Researcher: The target is an HTH marR-type domain-containing protein.

Target sequence: MADTAPDVTEPTLEEQIAAYQREFQDLDPQVEKIVSALSRLNRRMNVAYGRQTSGLGISNAEWEVLKALVLSGAPYRMGPSDLAKRLGLTPAAMTHRIDRMVAEGLVTRERDESNRVRVIVELTPEGREKWLEAMRLATVFEEDLLQDLTPTERAVLGEVLTRLLRRVEHAQPDAGGRLSDLD

Starting minibinder: MVKEMAERLERFLKRRYGGDKELLEKFLKKIKELAEKYGKKDTDKSAYTMALEVLKYAEKEAAKR

Predicted complex (target, then binder):
């Protein structure tokens, strides 16, 4: 088996910028550095989170449901249609995901006594504990990632990223849904 | 994975509890103990299981202060 590590490894940001400048003289290298670094960091963080959830025995899809239920606040209940809308899924895809999570003991699904066509999905204690385990592992990873930043650098980074996010959200408020098709 | 996770946990706990030398010594000893136990199967699952045990231990011991 050929060792192709140099050819298969991502170029450094400096190498990428130099290559792009040869092909496009109007490239702003600072802009390219910022946007490419953000893109690469997000991808690598998502890989790390995926390894964590896999190690905990839950899929990314299941993690998204757990997160949505926790964000809804106690008592951690949502209708399947609200979940599907939040996650950008078809009703059928949401039903299959909920079915698996019920079988795994992470949520319950019950019909509303006052409206028998209405279904309620609720986080179980086991589901909440799984969410907490994932959060604890994520915290260790994230603090290690940020460990070389000063408190001032962390504060500025958070403010700048939030400002950029608000600009994008203002320009395209309906695009805040899921981007899973990019995968 | 287990050894790398143990080192990451040491940095994390030193950052959070470095001002309490006695407490930190307990945590570092626990990490060493569990890293030996889980290092027999050096998988992602073993590393994350070890990390969760360390973090639960640390939370419980810190709450006694």
């Amino acid at each position: 088996m050929a060792d192709t590590a140099p050819d298969v490894t991502e170029p450094t940001l400096e190498e990428q910028i130099a290559a792009y400048q040869r092909e496009f003289q109007d490239l702003d290298p600072q802009v390219e550095k910022i946007v490419s670094a953000l893109s690469r960091l997000n991808r690598r963080m998502n890989v790390a989170y995926g390894r964590q959830t896999s190690g905990l025995g839950i899929s990314n899809a299941e993690w998204e449901v757990l997160k949505a239920l926790v964000l809804s606040g106690a008592p951690y209940r949502m209708g399947p249609s609200d979940l599907a809308k939040r996650l950008g899924l078809t009703p059928a895809a949401m039903t299959h995901r909920i079915d698996r999570m019920v079988a795994e003991g992470l949520v319950t699904r019950e019909r509303d006594e006052s409206n028998r066509v209405r279904v309620i999905v609720e986080l179980t204690p086991e589901g909440r504990e799984k969410w907490l385990e994932a959060m604890r592992l994520a915290t260790v990873f994230e603090e290690d990632l940020l460990q070389d930043l000063t408190p001032t650098e962390r504060a500025v980074l958070g403010e700048v990223l939030t400002r950029l996010l608000r600009r994008v959200e203002h320009a395209q408020p309906d695009a805040g849904g899921r981007l899973s098709d990019l995968d | 994975m287990v050894k790398e996770m143990a080192e990451r946990l040491e940095r994390f706990l030193k950052r959070r509890y470095g001002g309490d030398k006695e407490l930190l010594e307990k945590f570092l000893k626990k990490i060493k103990e569990l890293a030996e136990k889980y290092g027999k199967k050096d998988t992602d699952k073993s590393a994350y299981t070890m990390a969760l045990e360390v973090l639960k231990y640390a939370e419980k011991e810190a709450a006694k202060r």

Modeller: All structures and binding outcomes here are computer predictions, not measurements.

Researcher: What does R8→M do in the binder's first helix?

Modeller: Predicted binding is improved, so M8 enters the running best. Methionine gives up arginine's salt bridge to target D144 but still rests against target V140 and D144. Binder R15 picks up a bridge to D144, while binder E59 loses its bridge to target R136. A flexible, nonpolar chain may suit the spot beside V140, with a neighbour supplying the charge.

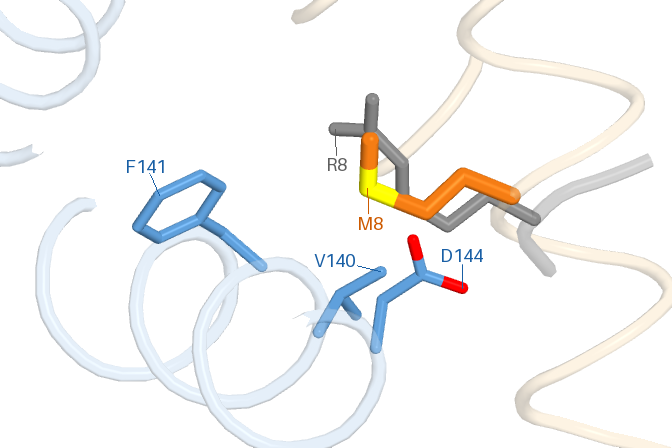
R8→M near target V140, F141 and D144, with the old side chain gray, the new one orange and target residues blue. Each close-up shows one of several predicted models, with close polar atoms joined by dashes; the text follows the consensus of the predictions, so the two can differ.

Researcher: And M8→F at the same position?

Modeller: That is predicted to destabilize the complex greatly. Methionine lay against target V140 and D144, but with phenylalanine there is no reliable binding arrangement to inspect. The rigid ring may be too bulky here.

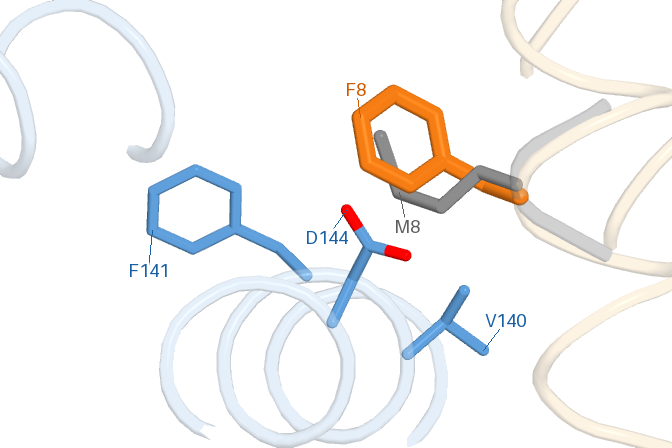
M8→F near target V140, F141 and D144.

Researcher: What about R11→L, a turn further along?

Modeller: Predicted binding is reduced. Arginine formed a salt bridge with target D144, whereas leucine only grazes D144 and Q147. Binder R15 also loses its bridge to D144, and binder M8 slips off target V140.

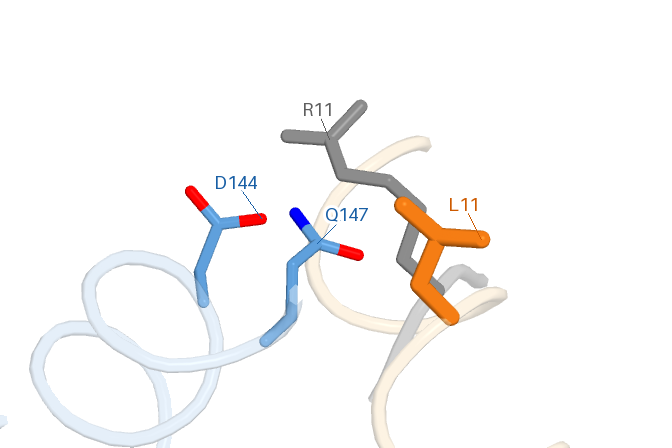
R11→L near target D144 and Q147.

Researcher: How does the polar change R11→Q fare?

Modeller: It also reduces predicted binding. Glutamine just brushes target Q147, and neither it nor binder R15 bridges to target D144. Salt bridges appear from binder R15, K56 and E59 to target E143, E133 and R136 respectively, but evidently do not compensate.

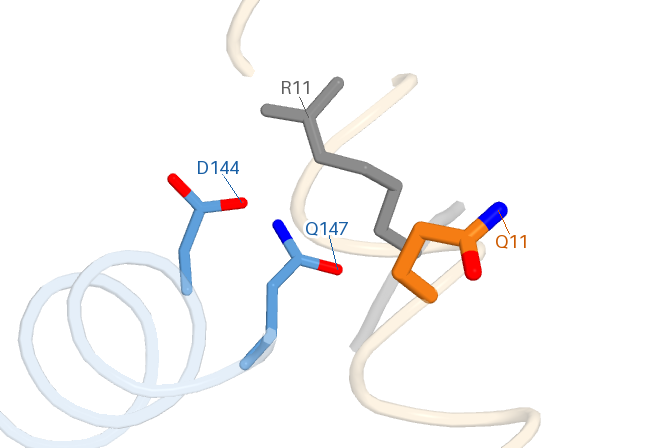
R11→Q beside target D144 and Q147.

Researcher: And R11→I?

Modeller: Predicted binding is sharply reduced. Isoleucine leans on target Q147 but cannot pair with D144. Binder R15 loses its contact with target E143 and its bridge to D144, ending up near target R154, where the like charges may repel.

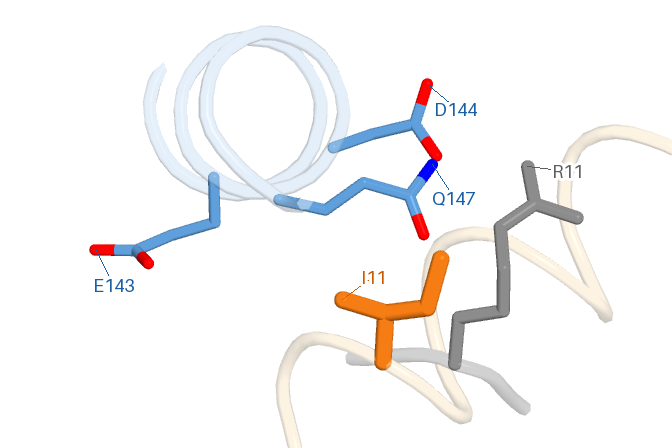
R11→I with target E143, D144 and Q147.

Researcher: What happens with K45→H in the binder's third helix?

Modeller: Predicted binding is essentially unchanged, so K45 stays. Lysine hardly reaches target G55, while histidine hydrogen-bonds to its backbone. A bond at the rim may gain little over bonding to water.

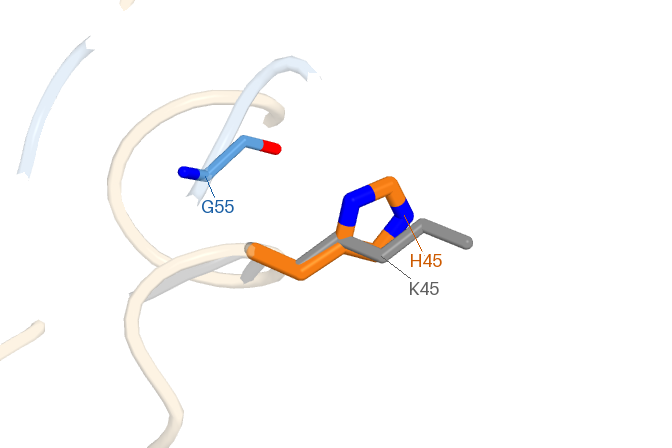
K45→H beside target G55.

Researcher: What does R16→T do?

Modeller: It is predicted to destabilize the complex. Arginine reached target E143 to form a salt bridge, and the short, neutral threonine makes no lasting contact. Both reach and charge probably matter.

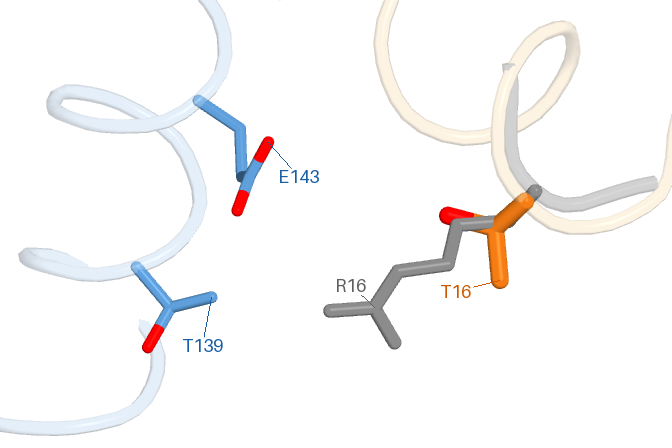
R16→T near target T139 and E143.

Researcher: And its neighbour, with R15→Y?

Modeller: Predicted binding is reduced. Arginine lay against target E143 and bridged to D144. Tyrosine instead rests on target R154 and hydrogen-bonds to it, while binder Y48 gains contact with target G55. These seem a poor trade for a positive charge beside the acidic patch.

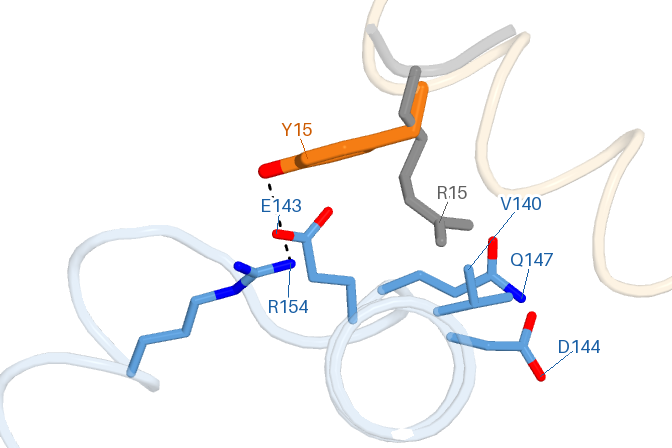
R15→Y with target E143, D144, Q147 and R154.

Researcher: Back in the third helix, what about D44→L?

Modeller: This change is predicted to stabilize the complex and joins M8 in the running best. Aspartate formed a salt bridge with target R51; leucine packs against that residue instead, and binder Y48 gains contact with target G55. Arginine has a hydrocarbon stem, and covering it may be worth more than an exposed charge pair.

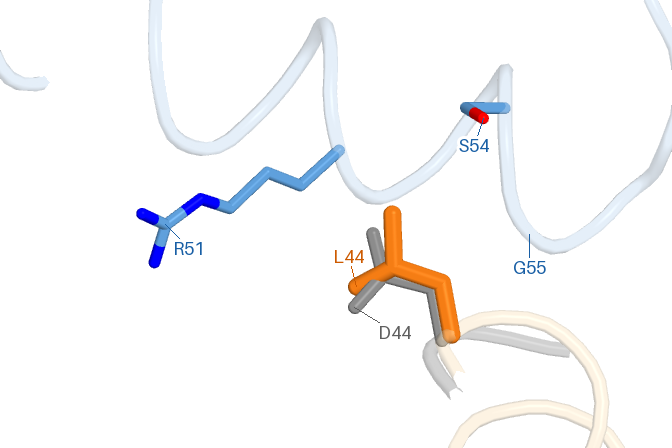
D44→L near target R51, S54 and G55.

Researcher: What follows from L44→P?

Modeller: Predicted binding is reduced. Leucine's packing on target R51 gives way to a faint touch on G55. Binder Y48 loses target G55, and binder R15 no longer rests on target Q147. Proline probably lacks the reach, and it can also distort a helix.

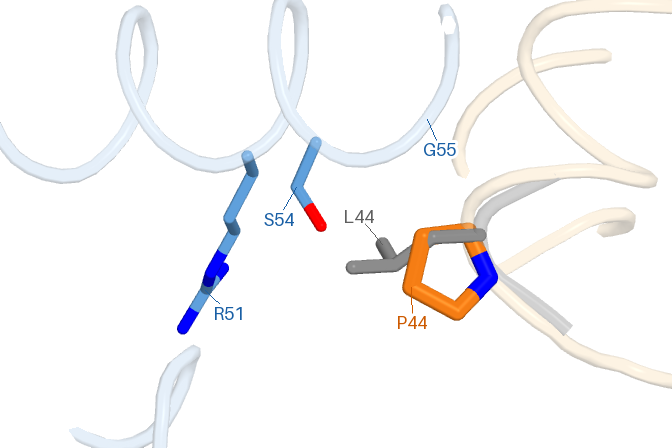
L44→P near target R51, S54 and G55.

Researcher: How about L55→F in the binder?

Modeller: There is a large reduction in predicted binding. Both side chains sit against target R136 and V140, so the contacts do not explain it. The ring may crowd a space that fits leucine.

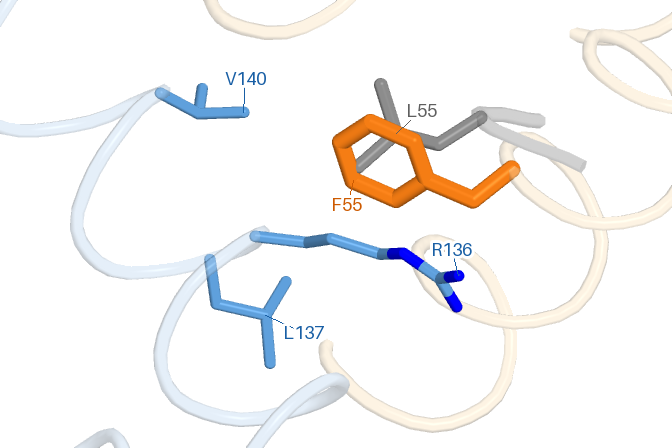
L55→F against target R136, L137 and V140.

Researcher: And L44→F?

Modeller: The complex is predicted to be destabilized, so L44 stays. Phenylalanine still packs on target R51, but binder Y48 loses target G55, as it did with proline. Leucine's size may let the neighbouring part of the helix settle closer.

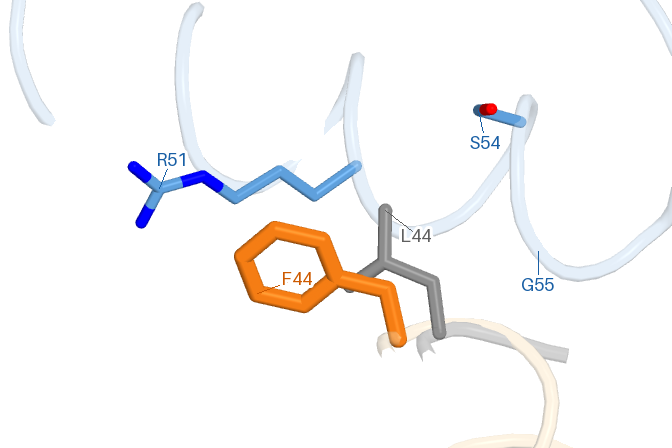
L44→F beside target R51, S54 and G55.

Researcher: What does Y48→M do?

Modeller: It improves predicted binding, and the running best now carries M8, L44 and M48. Tyrosine touched target R51, Q52, G55 and L137; methionine keeps all but R51. Since it gains no partner, the benefit may come from a slimmer, flexible chain fitting more comfortably.

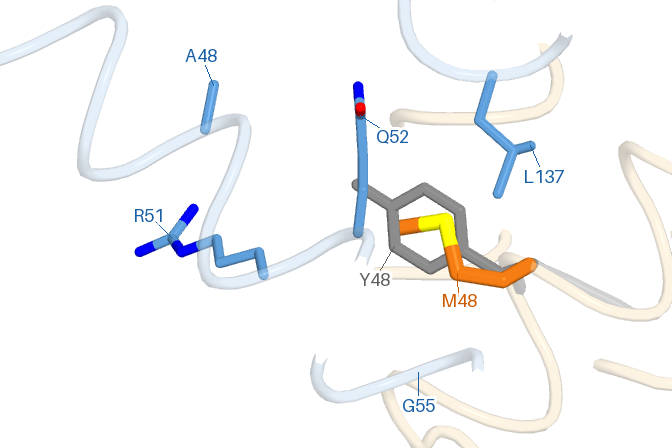
Binder Y48→M among target A48, R51, Q52, G55 and L137.

Researcher: What about K3→E, near the binder's N-terminus?

Modeller: Predicted binding stays about the same, and K3 is retained. Neither residue makes lasting contact with the target. The bridge from binder E59 to target R136 disappears with little apparent cost.

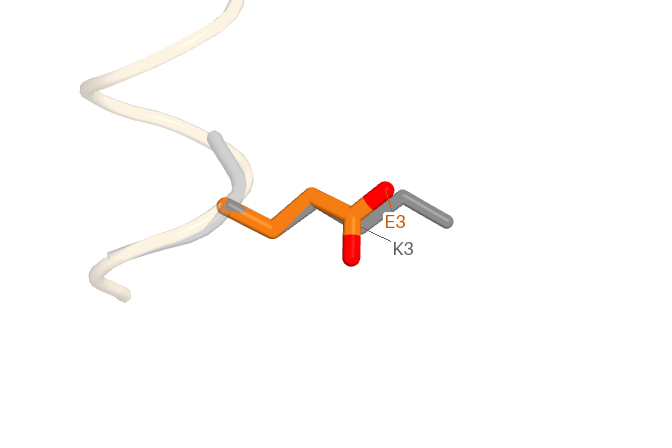
K3→E, with no target residue close enough to be drawn.

Researcher: And L52→F in the binder?

Modeller: Predicted binding is greatly reduced. Leucine packed against target E133 and L137, while phenylalanine keeps only E133. The larger ring apparently cannot take leucine's place against the hydrophobic L137.

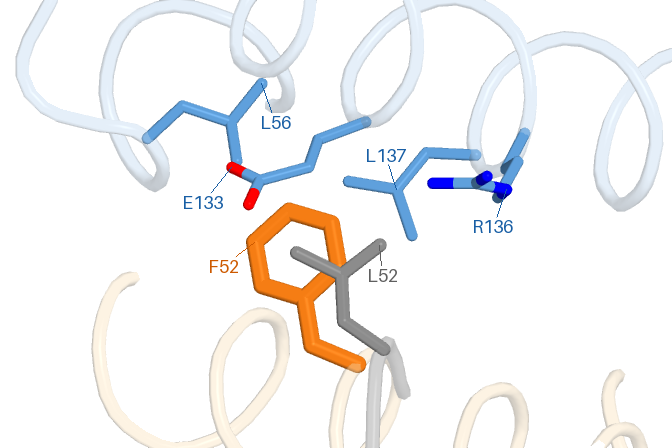
Binder L52→F near target L56, E133, R136 and L137.

Researcher: Returning to the first helix, how does R11→Y fare?

Modeller: It is predicted to destabilize the complex severely. Tyrosine spreads over target E143, D144 and Q147, but forfeits the salt bridge to D144. Binder M8 leaves target V140, and binder R15 stops packing on target Q147, though it gains a bridge to E143. Every replacement tried here removes the positive charge and fares worse, suggesting that the pairing with D144 matters.

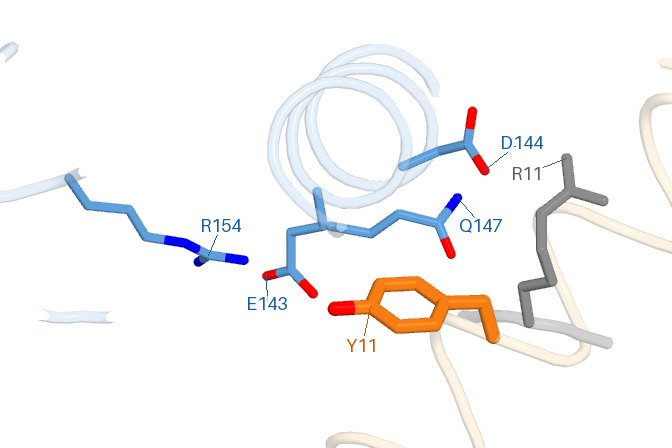
R11→Y with target E143, D144, Q147 and R154.

Researcher: What happens with K45→D?

Modeller: Predicted binding is reduced. Both residues only skim target G55, so the contacts offer no explanation. Histidine was tolerated, which hints that the trouble is aspartate itself, perhaps its negative charge, rather than the loss of lysine.

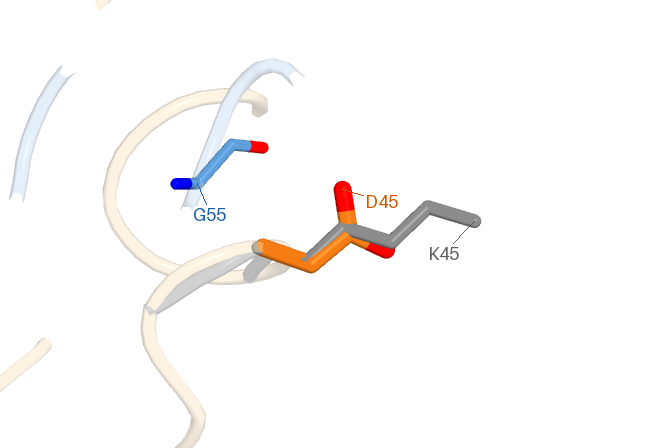
K45→D beside target G55.

Researcher: And M48→I?

Modeller: That reduces predicted binding, so M48 stays. Isoleucine keeps target Q52, G55 and L137 and adds target L56, while binder E59 loses its bridge to target R136. That bridge was dispensable in other steps, so the stiff, branched shape may be the likelier cause.

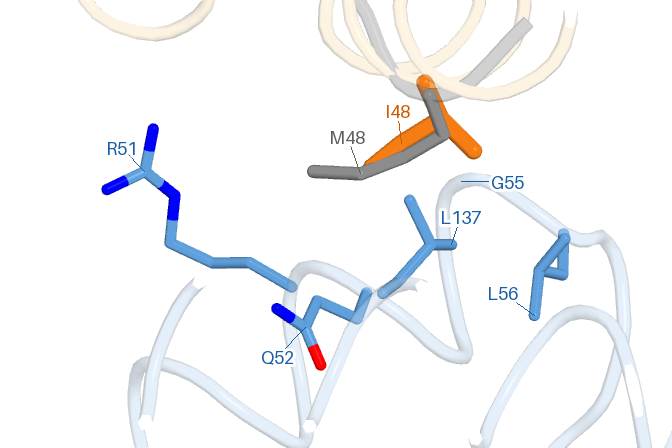
M48→I among target R51, Q52, G55, L56 and L137.

Researcher: Which design comes out best overall?

Modeller: The one carrying R8→M, D44→L and Y48→M. Its predicted binding is greatly improved over the start, and the interface is modelled with confidence.

Final sequence: MVKEMAEMLERFLKRRYGGDKELLEKFLKKIKELAEKYGKKDTLKSAMTMALEVLKYAEKEAAKR

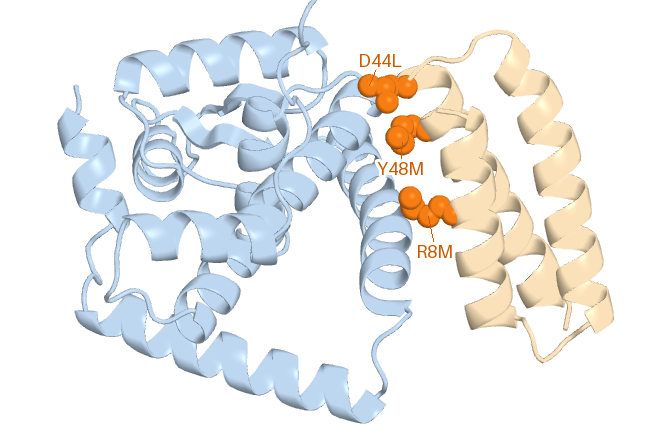
The whole final complex, with the target pale blue, the binder pale orange and side chains that differ from the start as orange spheres.

Researcher: What does this target want from a binder?

Modeller: The predictions favor a snug nonpolar centre with positive charges along one side. In the binder's first helix, M8, L9 and F12 cover target V140, with M8 also reaching F141, though L9 and F12 were never varied. Binder positions 11, 15 and 16 favor arginine, whose length and charge suit target E143 and D144.

In the third helix, the predictions favor leucine at binder 44 against target R51, and flexible methionine at binder 48 against target Q52, G55 and L137. They also favor leucine at binder 52 against target E133 and L137, and at binder 55 against target R136 and V140.

They argue against aromatic rings at binder positions 8, 44, 48, 52 and 55, proline at 44, isoleucine at 48, aspartate at 45, and neutral replacements for the arginines at 11, 15 and 16. An added contact is not enough in these predictions: side-chain shape and the pairing with the target's acidic patch appear to count for more.